# Mutants of a nanobody against a bacterial acylphosphatase

The target is a bacterial acylphosphatase: MVKKRMKIRIYGRVQGVSYRFEARTMARYLGVKGLVKNMADGSVYAEAEAGEKALGGFVSWCRKGPDFARVERVETEEMPVQGDDVFDIKL

The starting nanobody, numbered sequentially along its chain: QLQLVESGGGLVQAGGSMRLSCAASGFTAAPQVGWHRQAPGKQRELVAKILHKAITYDDSVKGRFTISRDNTKNTVYLQMNSLKVEDTAVYYCAALDVTYFGNKTYWGQGTQVTVSS

This is the structural model for those sequences.
Amino acid sequence: MVKKRMKIRIYGRVQGVSYRFEARTMARYLGVKGLVKNMADGSVYAEAEAGEKALGGFVSWCRKGPDFARVERVETEEMPVQGDDVFDIKL
Amino acid sequence: QLQLVESGGGLVQAGGSMRLSCAASGFTAAPQVGWHRQAPGKQRELVAKILHKAITYDDSVKGRFTISRDNTKNTVYLQMNSLKVEDTAVYYCAALDVTYFGNKTYWGQGTQVTVSS
């Protein structure tokens, strides 16, 4: 299995809407490793590491987000694989 | 293609109970399934959902409604107890399908729940 890692920045009404909790739950469901955190500018930042199919599913979910979120823009960029074992919320 | 079929709606007296069922066909399990409702003149709103192993309820139904799923039957249930007239609405089953080509929410056709005083 070839793993890839993506950094993902999510803009919109995306903080205070359970975004990080649901992202972690979805990542664990899909087998995606990495992290998610709130950023000072009001955006959400994530890193996701998985095989291509799971990674695509996770990025696709990020474009929708939780029910009360309003995602306006998602930016993605590939980054080097780091070998994470878990997906966690970071401060 | 994913299809959702609700059943179990009808007329019930306030204080009563009712169980809604939602049968899914076209895939084994969705990561998110849930129930929404739309009362006359109002927008459709979330009632309850299951995201993987996490359950969320709207505050107005906490303690009265219970969502569950049976993955072996590909069915989602909504047990509604202590029903109020304000619970009168069309109830819709929803499932979120997440693929690397995109995500899509599938909706059932709805089932009417009418709570009389």

All structures and binding effects here are model predictions, and experiments might show otherwise.

## L51R

The L51R mutant is predicted to bind far worse than the starting design, which is the first baseline. L51, in CDR2, rests against target E22 and T25. Arginine could in principle pair with E22, but the mutant has no reliable pose, suggesting that a long, charged side chain fits poorly here.

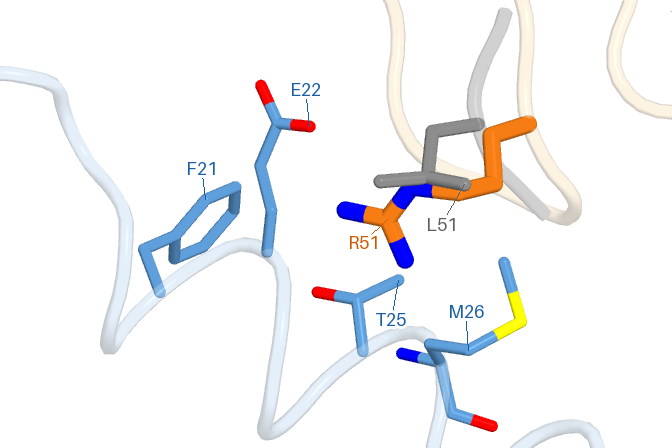
L51R overlaid on the baseline pose, with the old side chain gray, the new one orange and target F21, E22, T25 and M26 blue. Throughout, dashed lines are the polar contacts of just the one model drawn; the text follows the consensus of the predictions, so the two can differ.

## L51F

In terms of predicted binding, L51F makes the nanobody inferior to the baseline. Phenylalanine keeps the position hydrophobic, yet the mutant cannot be placed with confidence. The surface at target E22 and T25 may suit leucine's shape better than a rigid ring.

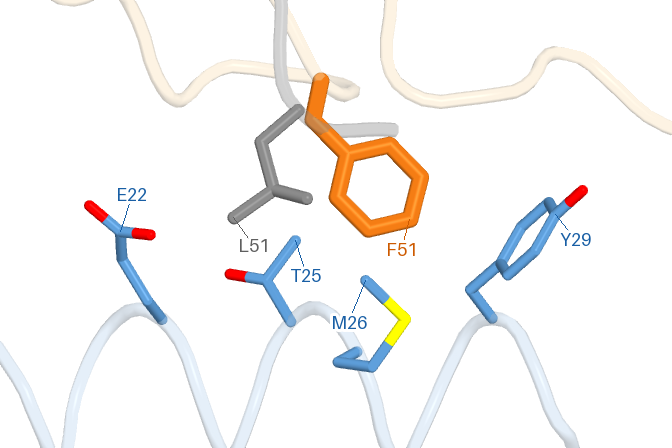
L51F beside target E22, T25, M26 and Y29.

## P31F

Under P31F, the computed affinity moves sharply downward. P31, in CDR1, lies against target M26 and Y29. The mutant's pose is uncertain, but a plausible reading is that phenylalanine overfills the space that compact proline occupies.

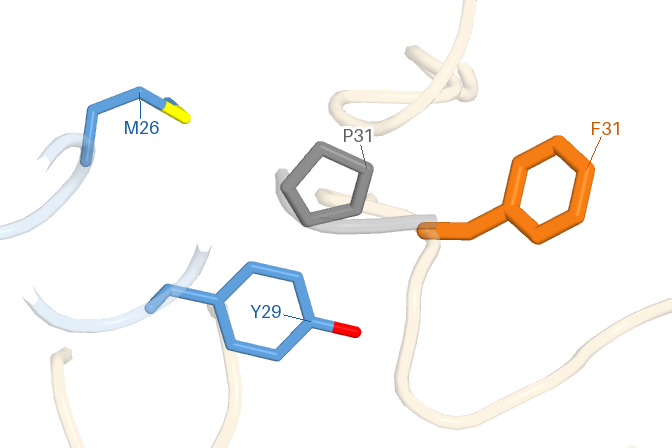
P31F beside target M26 and Y29.

## P31K/K49S/G102Y

The P31K/K49S/G102Y mutant is expected to bind far worse. In the baseline, P31 touches target M26 and Y29, K49 in CDR2 forms salt bridges with target E22 and D67, and G102 in CDR3 makes a backbone hydrogen bond to target S60. Serine cannot replace lysine's charge, but with three changes and no dependable pose, the loss cannot be assigned.

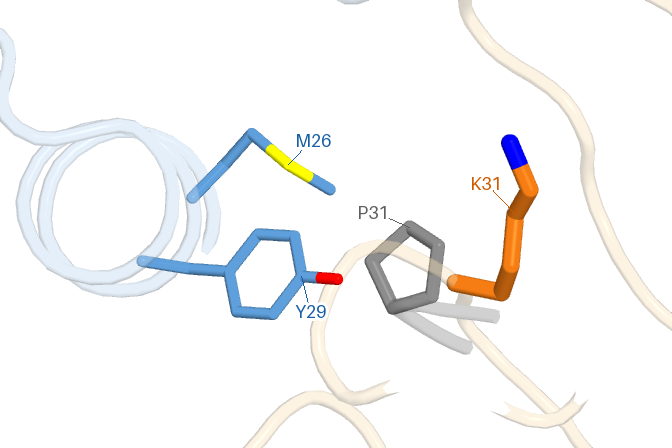
P31K overlaid on the baseline pose, near target M26 and Y29.

## T99V

For binding, T99V is predicted to leave the nanobody inferior to the baseline. T99, in CDR3, only grazes target G56, G57 and S60. Valine swaps its hydroxyl for a methyl group, and the pose becomes uncertain. Such light contacts do not explain the loss.

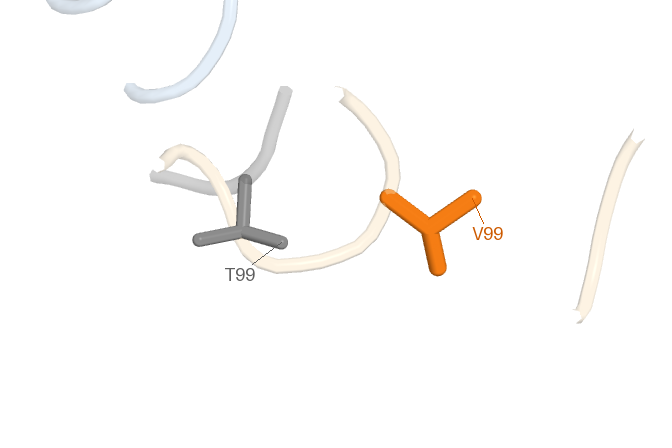
T99V overlaid on the baseline pose, with no target residue close enough to draw.

## N103A

Under N103A, the predicted affinity moves strongly upward. N103, in CDR3, hydrogen-bonds to target S60 through backbone and side chain and leans on target K64. Alanine keeps only the K64 contact. Meanwhile binder Y100 gains a backbone hydrogen bond to S60 and leaves target K53, and binder H52 leaves target T25.

The small side chain may let the loop settle more favorably around S60. This mutant becomes the baseline.

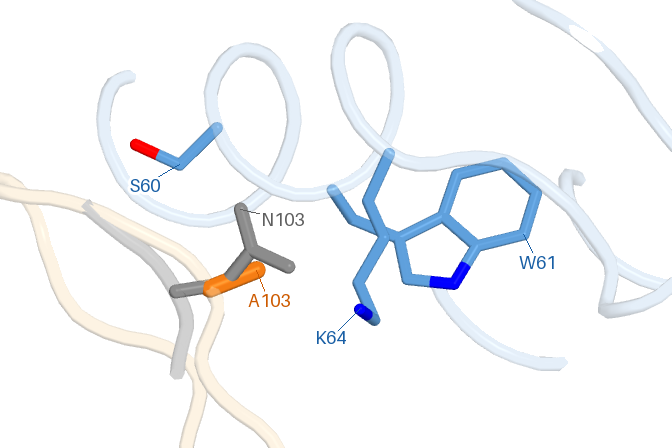
N103A beside target S60, W61 and K64.

## P31M/A54L/L96W

The P31M/A54L/L96W mutant is modelled to bind far worse. In the baseline, P31 meets target M26 and Y29, A54 in CDR2 meets target F21, and L96 in CDR3 meets target K64. Every replacement is larger, so crowding is plausible, although no trustworthy pose shows where.

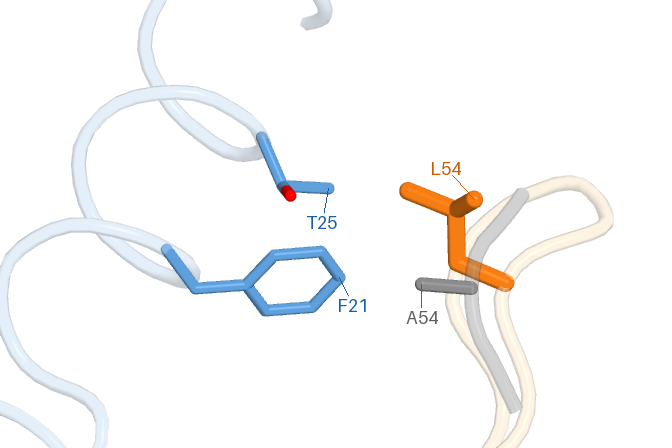
A54L overlaid on the baseline pose, near target F21 and T25.

## Y100P

In terms of predicted binding, Y100P makes the nanobody superior to the baseline. The CDR3 tyrosine hydrogen-bonds to target E52 and lies against E52 and G56. Proline gives up E52, picks up target K53, and keeps G56 and the backbone bond to target S60. Its ring may steady the loop in a useful shape. Y100P joins N103A in the baseline.

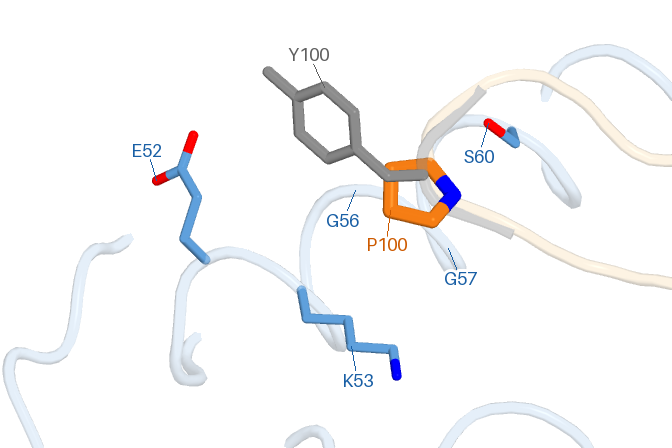
Y100P beside target E52, K53, G56, G57 and S60.

## Q32Y/L51I/P100E

Under Q32Y/L51I/P100E, the computed affinity falls steeply. Q32, in CDR1, brushes target E22 and D67, whereas tyrosine finds no lasting contact. I51 retains leucine's contacts with target E22 and T25. E100 keeps target G56 and the backbone bond to S60 but loses target K53. These modest differences neither explain so large a drop nor single out one mutation.

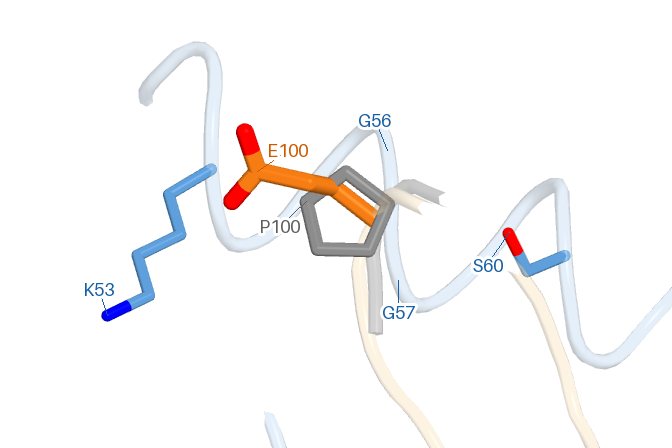
P100E beside target K53, G56, G57 and S60.

## L96F

The L96F mutant is predicted to bind far worse. Leucine contacts target K64, and phenylalanine also reaches target M26 and W61, while binder A103 loses its hold on K64. The ring may gain its extra reach by displacing the rest of CDR3.

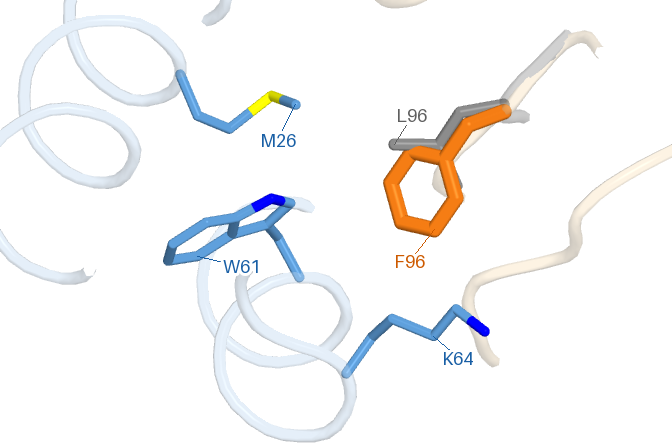
L96F beside target M26, W61 and K64.

## H52Y/L96V/P100H

In modelled binding, H52Y/L96V/P100H puts the nanobody on par with the baseline. H52, in CDR2, touches target Y29, and tyrosine adds T25 and R28. V96 and H100 keep their predecessors' contacts. Binder Q32 gains a hydrogen bond to target D67, and binder L51 and V98 reach target M26. The broader contact brings no clear advantage, and the mutations are not kept.

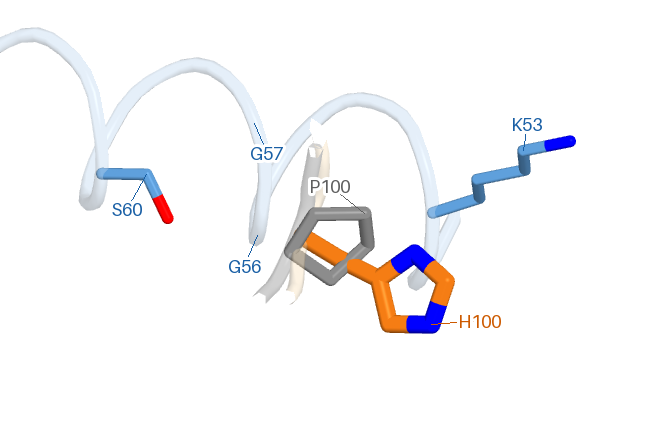
P100H beside target K53, G56, G57 and S60.

## A103S

Under A103S, the expected affinity moves downward. Serine stays against target K64 and restores the hydrogen bonding to target S60 seen with asparagine, while binder P100 loses its backbone bond to S60. A polar side chain at 103 thus seems to compete with a more favorable arrangement of the loop.

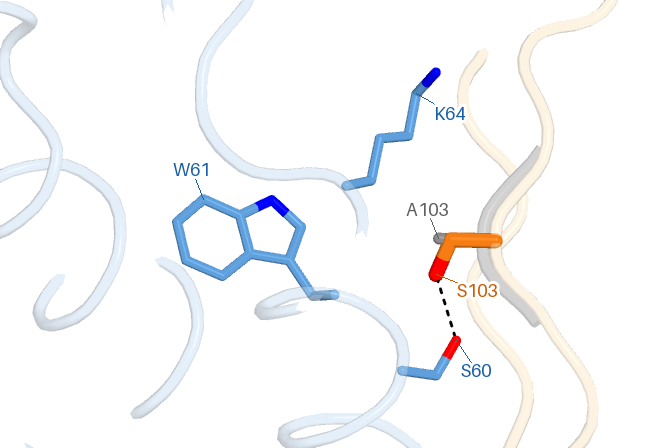
A103S beside target S60, W61 and K64.

## A30I/K53D/P100E

The A30I/K53D/P100E mutant is predicted to bind better. Binder K53, in CDR2, has no stable partner, whereas aspartate forms a salt bridge with target R28. I30, in CDR1, skims target Y29 as alanine does. E100 keeps proline's contacts with target K53 and G56 and its backbone bond to S60.

The new charge pair is the likeliest contributor, but no mutant isolates it. All three mutations enter the baseline.

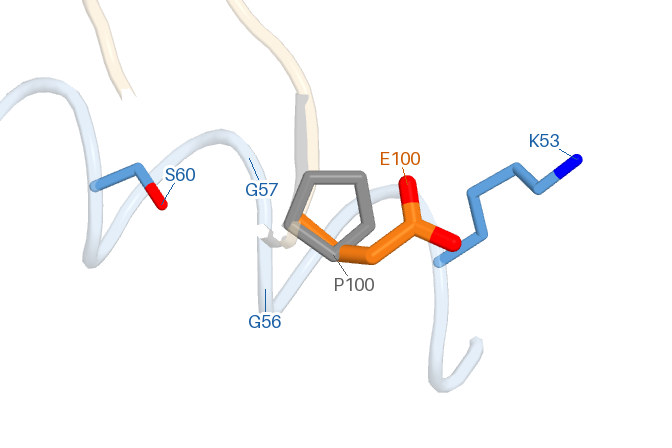
P100E with target K53, G56, G57 and S60.

## H52Y/L96D/G102S

In terms of computed binding, H52Y/L96D/G102S makes the nanobody far inferior to the baseline. Y52 adds target R28 to histidine's contacts with T25 and Y29, and S102 keeps the backbone bond to target S60. D96 nearly loses leucine's contact with target K64, despite its complementary charge. Binder A103 gains contact with S60, but V98 leaves target W61 and T99 loses its backbone bond to S60.

The loss of nonpolar packing at 96 is a reasonable suspect, though L96D is not tested alone.

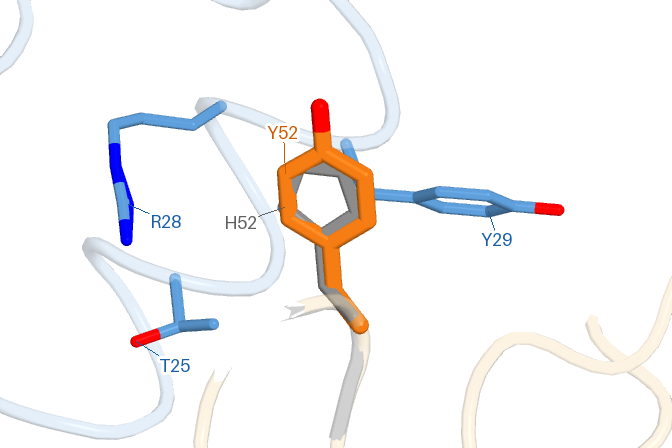
H52Y beside target T25, R28 and Y29.

## L51D

Under L51D, the predicted affinity drops sharply. Leucine's fit against target E22 and T25 gives way to an unreliable pose. Aspartate offers less nonpolar surface and would probably be repelled by E22.

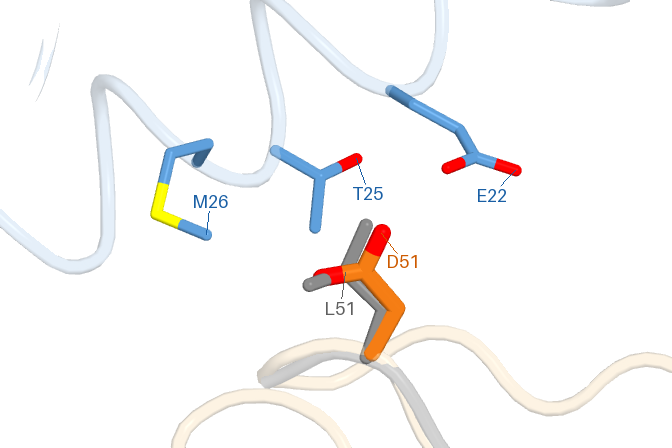
L51D overlaid on the baseline pose, near target E22, T25 and M26.

## A103L

The A103L mutant is expected to bind worse. Leucine adds target S60 and W61 to alanine's contact with K64, and changes spread across the interface. Binder A29 gains a backbone bond to target Y29, binder L46 reaches target D67, and binder V98 trades target W61 for L30. Binder P31 leaves target M26, and T99 loses its backbone bond to S60. The added bulk appears to shift the nanobody into a poorer fit.

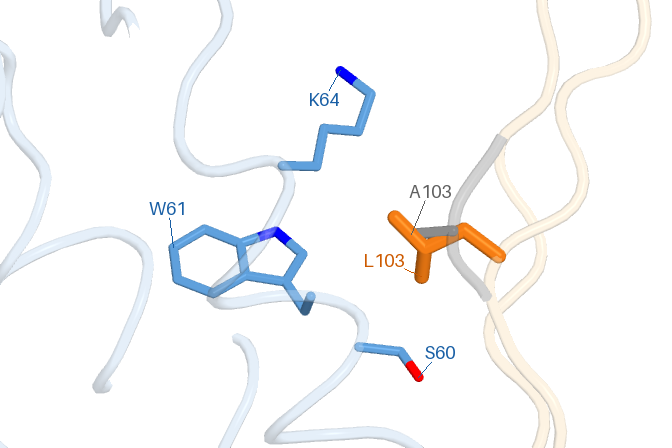
A103L beside target S60, W61 and K64.

## G102D

For binding, G102D is predicted to leave the nanobody on par with the baseline. Aspartate preserves glycine's backbone bond to target S60, while binder A103 gains contact with S60 and V98 loses target W61. A backbone interaction can plausibly tolerate this added side chain. The baseline retains glycine.

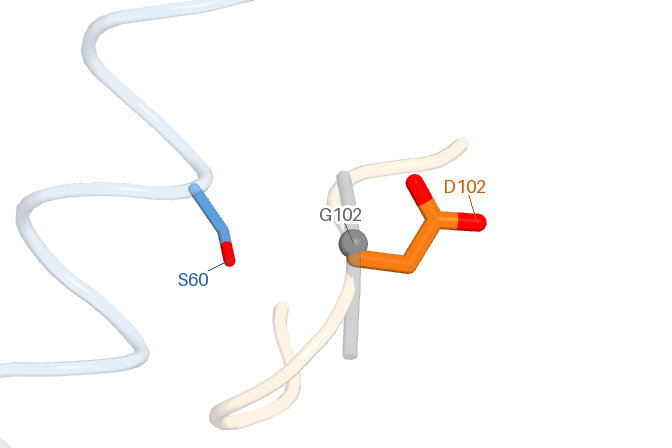
G102D beside target S60.

## The final design: A30I/K53D/Y100E/N103A

The best design is predicted to bind far better than the start, with a confidently modelled interface.

Its sequence: QLQLVESGGGLVQAGGSMRLSCAASGFTAIPQVGWHRQAPGKQRELVAKILHDAITYDDSVKGRFTISRDNTKNTVYLQMNSLKVEDTAVYYCAALDVTEFGAKTYWGQGTQVTVSS

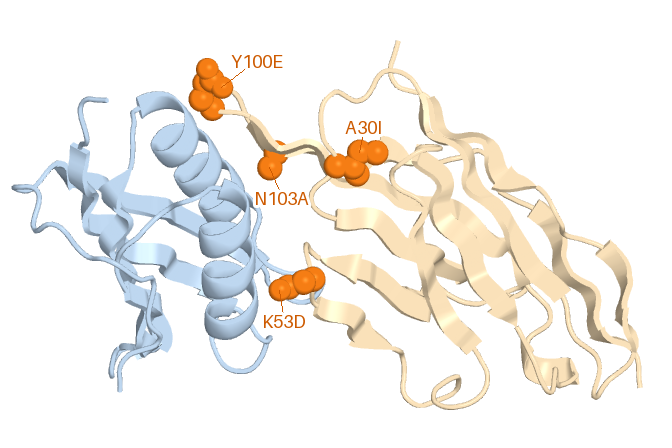
The final complex, with the target pale blue, the nanobody pale orange and the side chains that differ from the start as orange spheres.

## What this target wants from a binder

The predictions favor closely fitted side chains against this mostly helical site. In CDR1 and CDR2, that means proline at 31 against target M26 and Y29, and leucine at 51 against target E22 and T25. Binder A54 covers target F21, and the ring of H52 lies on target T25 and Y29. Complementary charges accompany this packing, with binder K49 paired to target E22 and D67 and binder D53 to target R28, although neither position is tested alone.

In CDR3, the favored design places aliphatic L96 against target K64 and V98 against target M26, G57 and W61, while T105 hydrogen-bonds to K64. Binder positions 99, 100 and 102 make backbone hydrogen bonds to target S60. Positions 100 and 102 accept some variety, but 99 prefers threonine to valine. Position 103 does best small and nonpolar, with alanine ahead of asparagine, serine and leucine.

The predictions disfavor phenylalanine at 31, 51 or 96, either charge at 51, and added polarity or bulk at 103. Above all, they favor preserving the fit of the loops over adding contacts that disturb it.